Researcher: The target is an FAD-binding FR-type domain-containing protein from Gammaproteobacteria: MAQRNPFHLFDVSVRQRIELSPSMLRFVFAGESLAQARSFGPDQRIKIFFPNDAGELSVPRGEDWYARYRDQHPAQRAPMRTYTVRALRPQAAELDVDFVAHGDTGPASRWALQARPGDRVVLMAPHASQDDSGGVEWRPPADVRDVLLIADETALPAVAGILESLAAQPQPPKVRAYIEVPLRADAVDLHGPPDLRIHWLPRAERRDTDAADYGARLIEAIRAAQLAPAQTRTDAAEAELSEIDIDREILWEQAAVTASGFYAWIAGEAGAVMAIRRHLVGERGFAKSAISFMGYWRKGRVLE

The starting design is a 73-residue minibinder: SNDEVVESAIKKMRKAAEKGKSLEIYLEYNEDVIERLKKVLGNVEESLSFDMDGVVEGTFEGVPIKVTFMVPI

This is the structural model for those sequences.
């Protein structure tokens, strides 16, 4: 049986480029086809295809488009990267994506620094005709009362969406968030539920001052945090914490659906997420089944 | 090295097969690793996901295996 392709390609252009903070940009993408786009959760991930170095945006279409995309010469292939849907407004045919704005990290970052209204990209996103087809890791139990969010700036757009979704609930949970960002000025206000505390953890106070290593602020803060250990061992059968070698594998562990009052969503640099995983599960006794751990990226790969 | 990544993945597949359990592995995107793992799996299908930059599904010694790949930033 041929595998069904759950994805739709959307031709869009930049309607607006907004500087949210020194390190964060928002793009409002527009296109008639976005009326048919769908998002299944506040951390919904999508793909964006950018023009190549020659300015060409060649993304194959049709049933076998991905195979043909992979067969393109690398120099002509549109670079593809994963982003979080920050907001989707089908009635306005708009979709927002937040980018980390750094000047030298690859084609998407270079595009984001130079992009202007009218510039075109292709999005791969869920279609309105589809049921949930993945790309969402935020799946709290319906009765959750305590939420822990741990993120760096690559996961900040998802955290912002999660907080907004919780604020819209009739009886929102208590939320504690720990968010490492590049600069103090990146600690912008977020809309969230009434019982929210955000611990902003800048790596540096200002541009061109000494900066902590990626993940160091998060690890320090979580080790020092007064987190209720709760009855983390009352969930389903406990399992020994598995070894994950982040030099050979990507850390990506979804929480199980349980009737726990606690749920955590943790995403960012893989080394930091791994250290936090060891601490919360191995040292503090939190149930692994109540926590999602995602290594969104890996600083400086060390193989061997 | 790519050899180490492939060997580690196969070791996990063998453990899963011994227990009769399906397995999902997440790896850094690499075309050599992808092609080598496709040769180890039966009934291979390739796709893409919203999260990841490649998905390879197949069977190993009778159990379903899903390998998901991500391009690092």
């Amino acid at each position: 049986m041929a595998q069904r392709n759950p994805f739709h390609l959307f031709d869009v252009s930049v309607r607006q480029r907004i500087e949210l903070s020194p390190s964060m940009l928002r793009f409002v993408f527009a296109g008639e086809s976005l009326a048919q786009a769908r998002s299944f959760g506040p951390d919904q991930r999508i793909k964006i295809f950018f023009p190549n170095d020659a300015g060409e945006l060649s993304v194959p279409r049709g049933e076998d488009w991905y195979a043909r995309y992979r067969d393109q010469h690398p120099a002509q292939r549109a670079p593809m990267r994963t982003y979080t849907v920050r907001a989707l407004r089908p009635q306005a045919a708009e979709l927002d994506v937040d980018f980390v704005a750094h000047g030298d990290t690859g084609p998407a970052s270079r595009w984001a620094l130079q992009a202007r209204p009218g510039d075109r990209v292709v999005l791969m996103a869920p279609h309105a005709s589809q049921d949930d087809s993945g790309g969402v890791e935020w799946r709290p139990p319906a009765d959750v009362r305590d939420v822990l969010l741990i993120a760096d700036e690559t996961a900040l757009p998802a955290v912002a969406g999660i907080l907004e979704s919780l604020a819209a609930q009739p009886q929102p949970p208590k939320v504690r968030a720990y968010i490492e960002v590049p600069l103090r000025a990146d600690a912008v206000d977020l809309h969230g539920p009434p019982d929210l505390r955000i611990h902003w953890l800048p790596r540096a106070e200002r541009r061109d001052t000494d900066a902590a290593d990626y993940g160091a602020r998060l690890i320090e803060a979580i080790r020092a945090a007064q987190l209720a250990p709760a009855q983390t061992r009352t969930d389903a059968a406990e399992a020994e914490l598995s070894e994950i070698d982040i030099d050979r594998e990507i850390l990506w562990e979804q929480a199980a659906v349980t009737a726990s009052g606690f749920y955590a969503w943790i995403a960012g640099e893989a080394g930091a997420v791994m250290a936090i995983r060891r601490h919360l599960v191995g040292e503090r006794g939190f149930a692994k089944s109540a926590i999602s751990f995602m290594g969104y990226w890996r600083k400086g790969r060390v193989l061997e | 090295s790519n050899d180490e990544v492939v060997e580690s993945a196969i070791k996990k597949m063998r453990k899963a097969a011994e227990k009769g359990k399906s397995l999902e592995i997440y790896l850094e995107y690499n075309e050599d690793v992808i092609e080598r793992l496709k040769k180890v799996l039966g009934n291979v299908e390739e796709s893409l996901s919203f999260d990841m930059d490649g998905v390879v599904e197949g069977t190993f010694e009778g159990v379903p295996i899903k390998v998901t790949f991500m391009v690092p930033i």

How does it sit?

Modeller: Every structure and outcome here is predicted, with nothing measured. The binder's first helix lies against the target's Arg248 and Glu249, and its first strand pairs with the backbone of target Ile250. Its second helix reaches target Arg70 and Arg77, while binder Leu48 and Phe50 cover a largely hydrophobic patch including target Trp65, Tyr66 and Met124.

Researcher: Binder Met52, in the third strand, rests on target Trp252 and makes a backbone hydrogen bond to Lys47. Would dropping Met52→Leu from the panel mean missing a better binder?

Modeller: No, predicted binding is about the same. Leucine settles against target Phe49, Trp65, Tyr66 and Met124, apparently trading one hydrophobic contact for others.

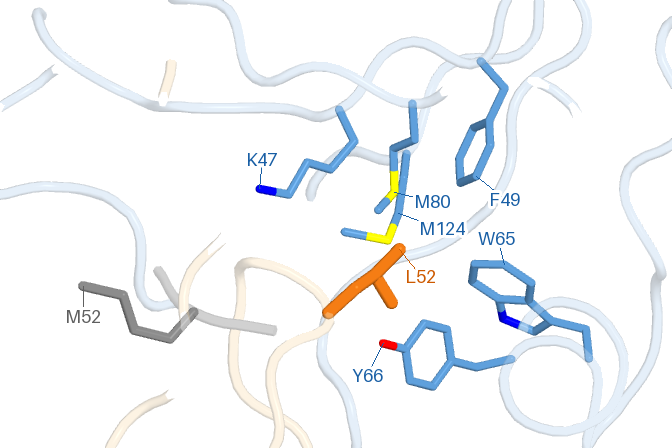
Met52→Leu near target Phe49, Trp65, Tyr66 and Met124, with the old side chain gray, the new one orange and target residues blue. These views use one predicted model apiece and draw its polar contacts as dashes; only those that persist from model to model count as bonds in the text.

Researcher: Does Met52→Trp, at that same contact with target Trp252, leave affinity intact?

Modeller: Yes, predicted affinity holds. Tryptophan also lies against Trp252, so the position seems to accept hydrophobic side chains of quite different sizes.

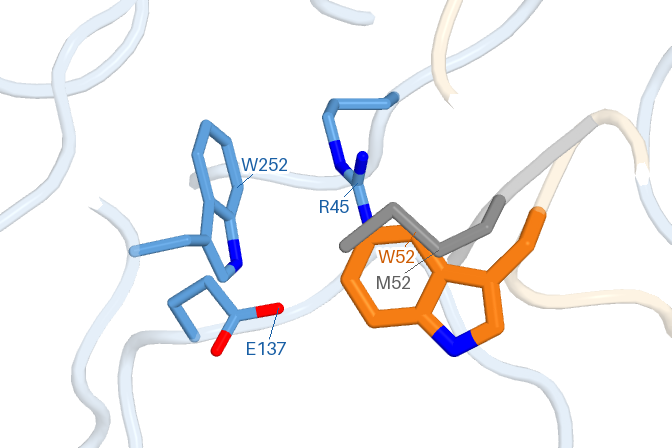
Met52→Trp with target Arg45, Glu137 and Trp252.

Researcher: Binder Leu27, in the first strand, leans on target Glu249. Is binding gained or reduced with Leu27→Glu?

Modeller: Reduced, in the prediction. The mutant has no reliable pose, so its contacts are uncertain. Repulsion between the new carboxylate and Glu249 is a plausible cause.

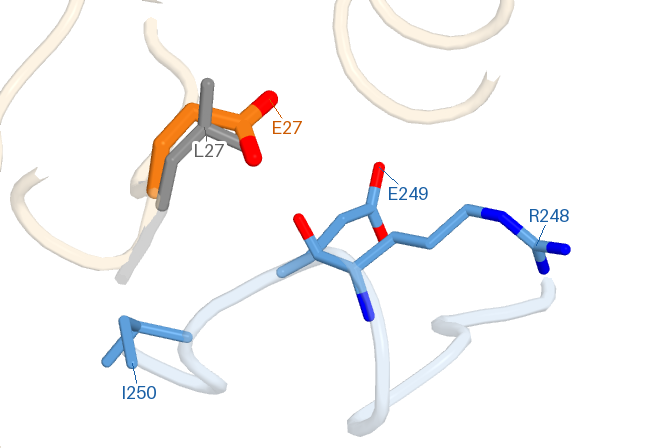
Leu27→Glu with target Arg248, Glu249 and Ile250.

Researcher: If we put Leu27→Lys beside target Glu249 instead, does the binder hold on any differently?

Modeller: Not really; the modelled hold is as before. Lysine hydrogen-bonds to the backbone of target Arg248, with no salt bridge to Glu249. That suggests the glutamate's problem is its negative charge more than the missing leucine.

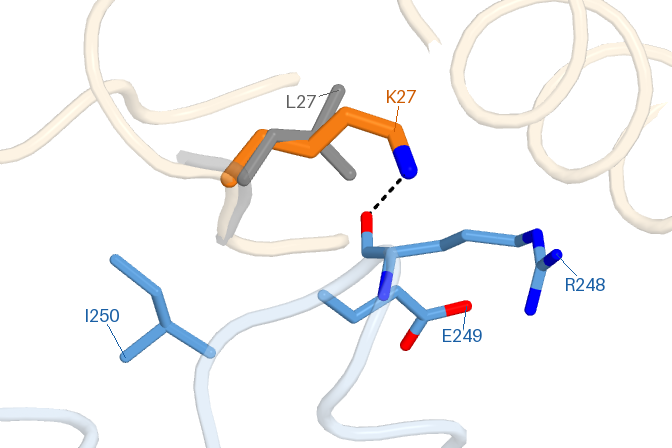
Leu27→Lys with target Arg248, Glu249 and Ile250.

Researcher: Binder Glu4, in the first helix, forms a salt bridge with target Arg248. Does Glu4→Arg outperform the best design so far, still the starting one?

Modeller: No, predicted performance is on par. The arginine still touches Arg248 despite their like charges, so that salt bridge probably contributes little.

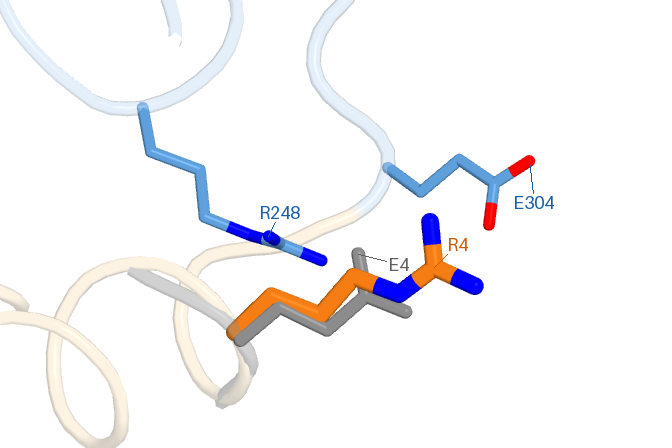
Glu4→Arg with target Arg248 and Glu304.

Researcher: Binder Asp53, in the third strand, has a salt bridge with target Lys47, a backbone hydrogen bond to Tyr66 and contact with Met80. Tighter or looser after Asp53→Asn?

Modeller: Tighter, as modelled, and this becomes the best design so far. Asparagine only grazes Lys47, while binder Phe50, Met52 and Ile73 gain contacts with target Gly134, Met124 and Thr82, respectively. Other contacts are lost, so the cause is unclear, though a neutral side chain may let this region settle better.

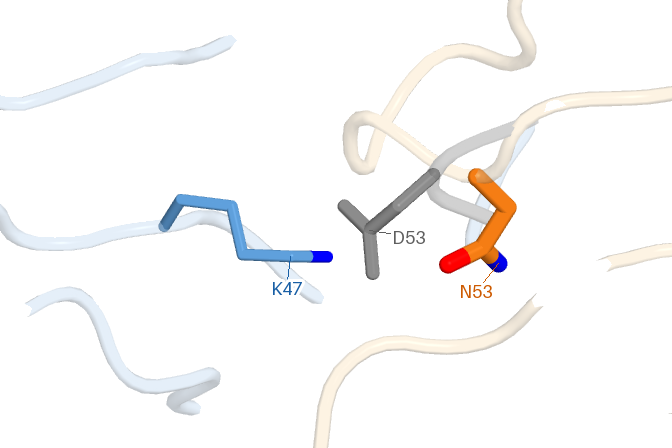
Asp53→Asn with target Lys47.

Researcher: With Asn53 in place, binder Leu27 still touches target Glu249. I'm tempted to skip Leu27→Lys on this background. Would I miss a better binder?

Modeller: No, it is expected to bind about as well as the best design so far. Lysine again reaches the backbone of target Arg248, seemingly an even trade, and Leu27 stays.

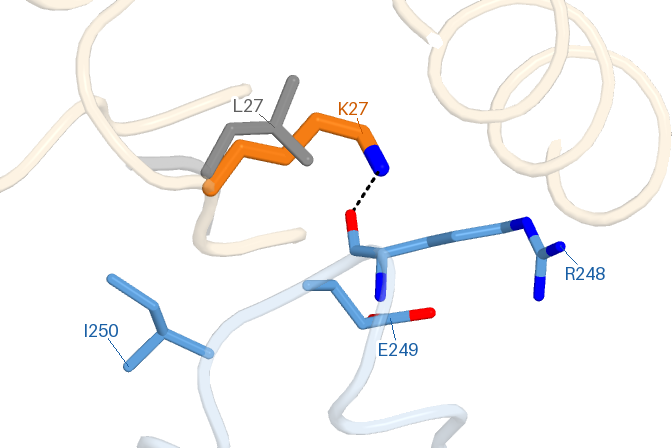
Leu27→Lys on the Asn53 background, with target Arg248, Glu249 and Ile250.

Researcher: Binder Tyr29, in a loop, lies against target Arg70 and hydrogen-bonds to it. Does affinity survive Tyr29→Thr?

Modeller: Yes, computed affinity is intact. Threonine makes no lasting contact with the target, so the tyrosine's interaction appears dispensable.

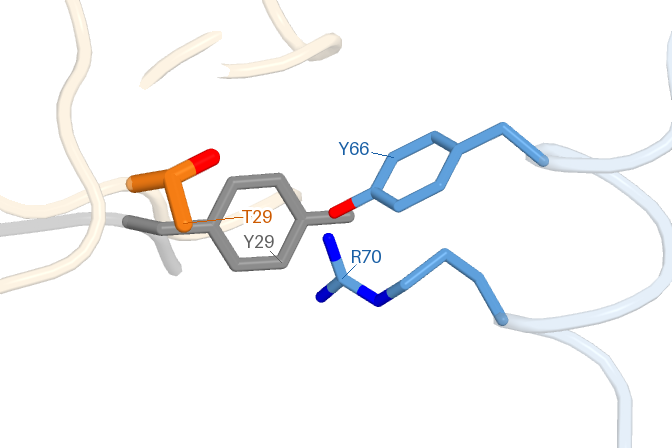
Tyr29→Thr with target Tyr66 and Arg70.

Researcher: Binder Glu31, in the second helix, now has a salt bridge with target Arg70 alone. Is binding gained or reduced with Glu31→Asp?

Modeller: Gained, by a large predicted margin, and the substitution is carried forward. Aspartate bridges both target Arg70 and Arg77. Binder Ile34 also meets Arg70, and binder Phe50 pairs its backbone with target Gly134. The shorter acid probably holds its charge in a better spot between the arginines.

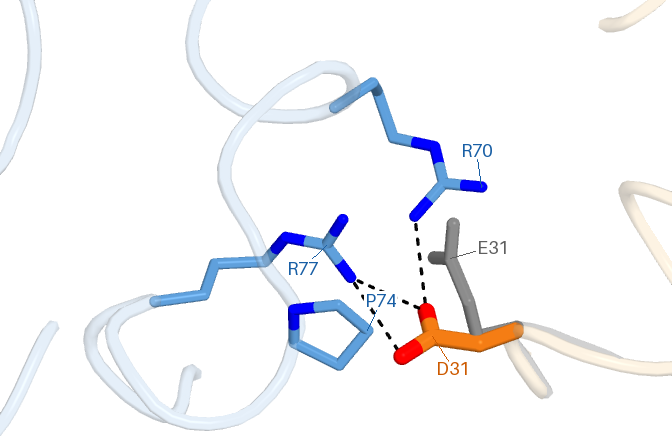
Glu31→Asp with target Arg70, Pro74 and Arg77.

Researcher: Binder Val71, in the final loop, now nestles against target Lys47, Met80 and Arg81, with a backbone hydrogen bond to Thr82. Does Val71→Asn change the hold?

Modeller: Yes, the predicted hold is far weaker. Asparagine merely brushes Met80 and Thr82. A polar amide is probably a poor replacement for valine against methionine and the aliphatic stems of lysine and arginine.

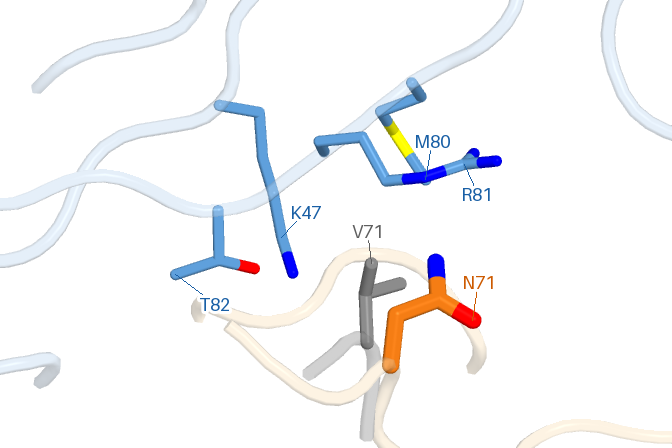
Val71→Asn with target Lys47, Met80, Arg81 and Thr82.

Researcher: Binder Glu46, in the second strand, also has a salt bridge with target Arg70. Is it fair to say Glu46→Lys outperforms the best design so far?

Modeller: No, it is predicted to underperform badly. Lysine finds no stable partner, the pose shifts, and binder Asp31 loses target Arg77 while binder Ile34 and Glu35 lose Arg70. Removing an acid from this cluster likely unsettles it, and a positive charge may add repulsion.

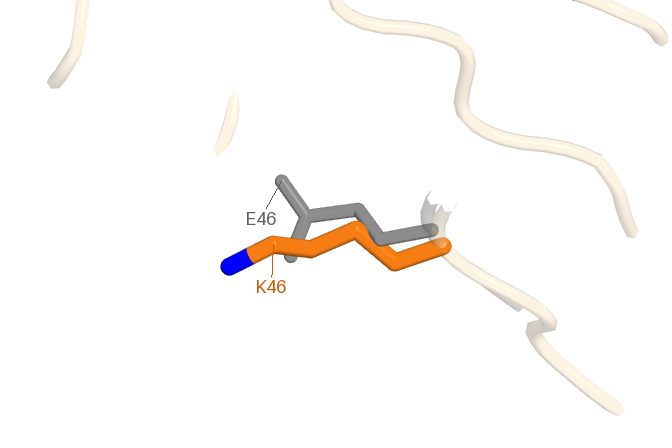
Close-up of Glu46→Lys, with no target residue near enough to draw.

Researcher: And Glu46→Met, replacing that partner of target Arg70 with something neutral: tighter or looser?

Modeller: Much looser, by prediction. Methionine has no consistent target contact, and binder Ile34 again leaves Arg70. Since a neutral side chain also suffers, the missing carboxylate is the likely common cause.

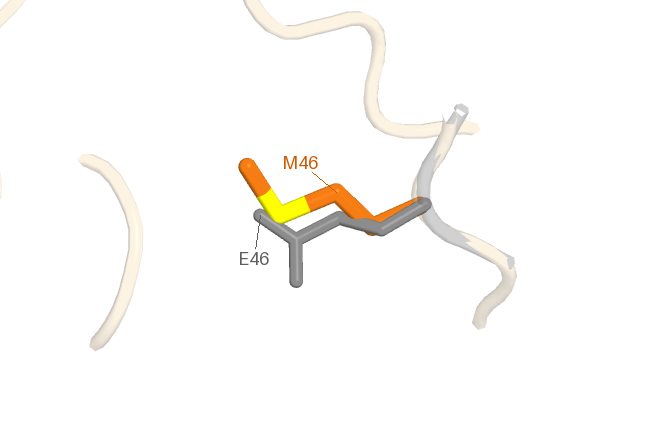
Close-up of Glu46→Met, with no target residue near enough to draw.

Researcher: Binder Asp31 pairs with target Arg70 and Arg77. Would leaving out Asp31→Thr cost us a better binder?

Modeller: No, drop it; predicted binding falls sharply. Threonine keeps neither salt bridge, and binder Phe50 loses its backbone bond to target Gly134. A short side chain alone seems insufficient without the negative charge.

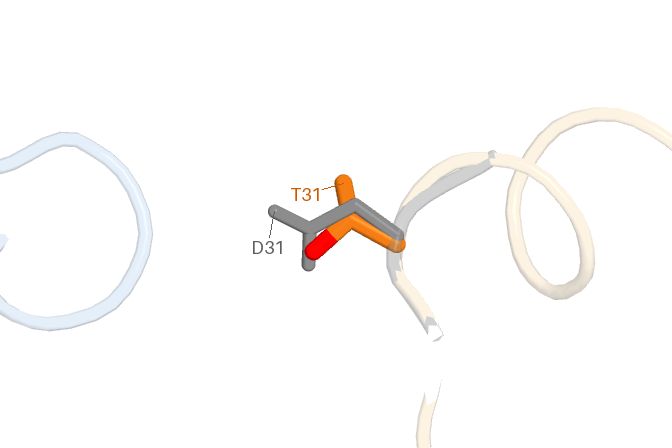
Close-up of Asp31→Thr, with no target residue near enough to draw.

Researcher: The binder's last residue, Ile73, touches target Arg45, Thr82 and Tyr296, pairing with that tyrosine's backbone. Does Ile73→His leave affinity unchanged?

Modeller: No, predicted affinity increases, making this the best design so far. Histidine keeps the same partners and backbone bond, while binder Glu46 gains a hydrogen bond to target Tyr66. A flat, polar ring may suit these neighbours better, but the contacts don't settle why.

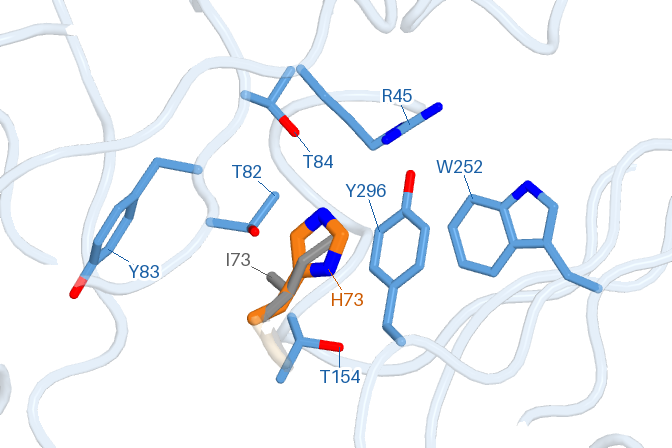
Ile73→His with target Arg45, Thr82, Trp252 and Tyr296.

Researcher: Binder Ser49, in the second strand, only skims target Asn5 and Phe7. Is binding gained or reduced with Ser49→Gly?

Modeller: Gained, according to the prediction, so it is kept. Glycine has no persistent target contact, but binder Met52 moves from target Arg45 and Ile46 onto Ala125 and Pro126, and binder Asn53 hydrogen-bonds to target Lys47. Glycine's backbone freedom may help the adjoining loop fit.

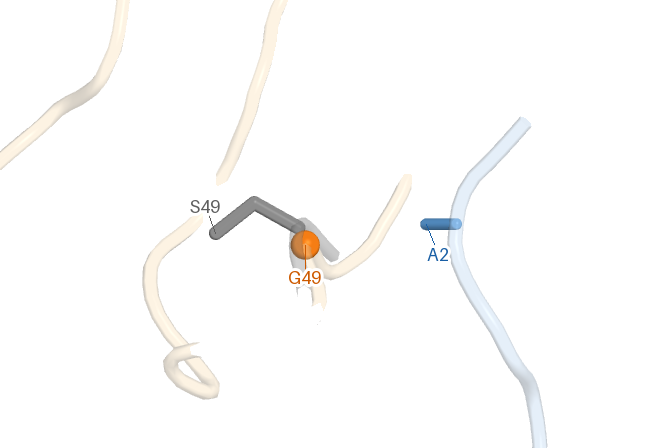
Ser49→Gly with target Ala2.

Researcher: Which design comes out best overall?

Modeller: The one combining Glu31→Asp, Ser49→Gly, Asp53→Asn and Ile73→His. It is predicted to bind far better than the start, with a confidently modelled interface.

Its sequence is: SNDEVVESAIKKMRKAAEKGKSLEIYLEYNDDVIERLKKVLGNVEESLGFDMNGVVEGTFEGVPIKVTFMVPH

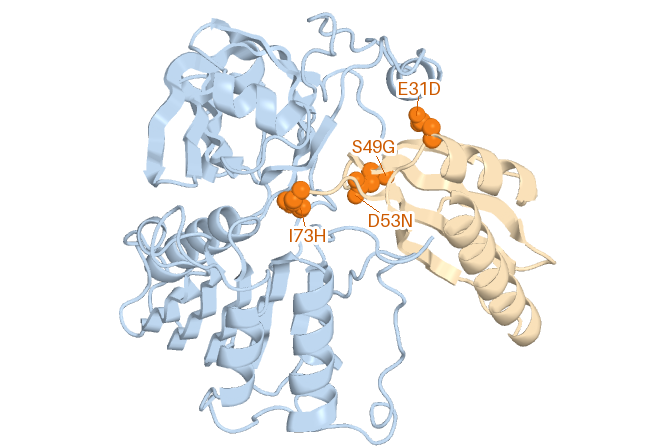
The whole final complex, with the target pale blue, the binder pale orange and side chains that differ from the start as orange spheres.

Researcher: So what does this target want from a binder?

Modeller: The predictions favor acids facing target Arg70 and Arg77: aspartate at binder position 31, where it beats glutamate, and glutamate at 46. They also favor a compact hydrophobic side chain, valine, at binder 71 against target Lys47, Met80 and Arg81, and histidine at 73 beside target Arg45, Thr82 and Tyr296. In and around the binder's 50–51 loop, they prefer glycine at 49 and neutral asparagine at 53.

The modelled interface also includes backbone pairing with target Gly134, Thr82, Ile250 and Tyr296. Binder positions 4, 29 and 52 look more forgiving, although only hydrophobic residues are compared at 52. The predictions argue against removing the acid at binder 31 or 46, putting a polar amide at 71, or placing a negative charge at 27 beside target Glu249.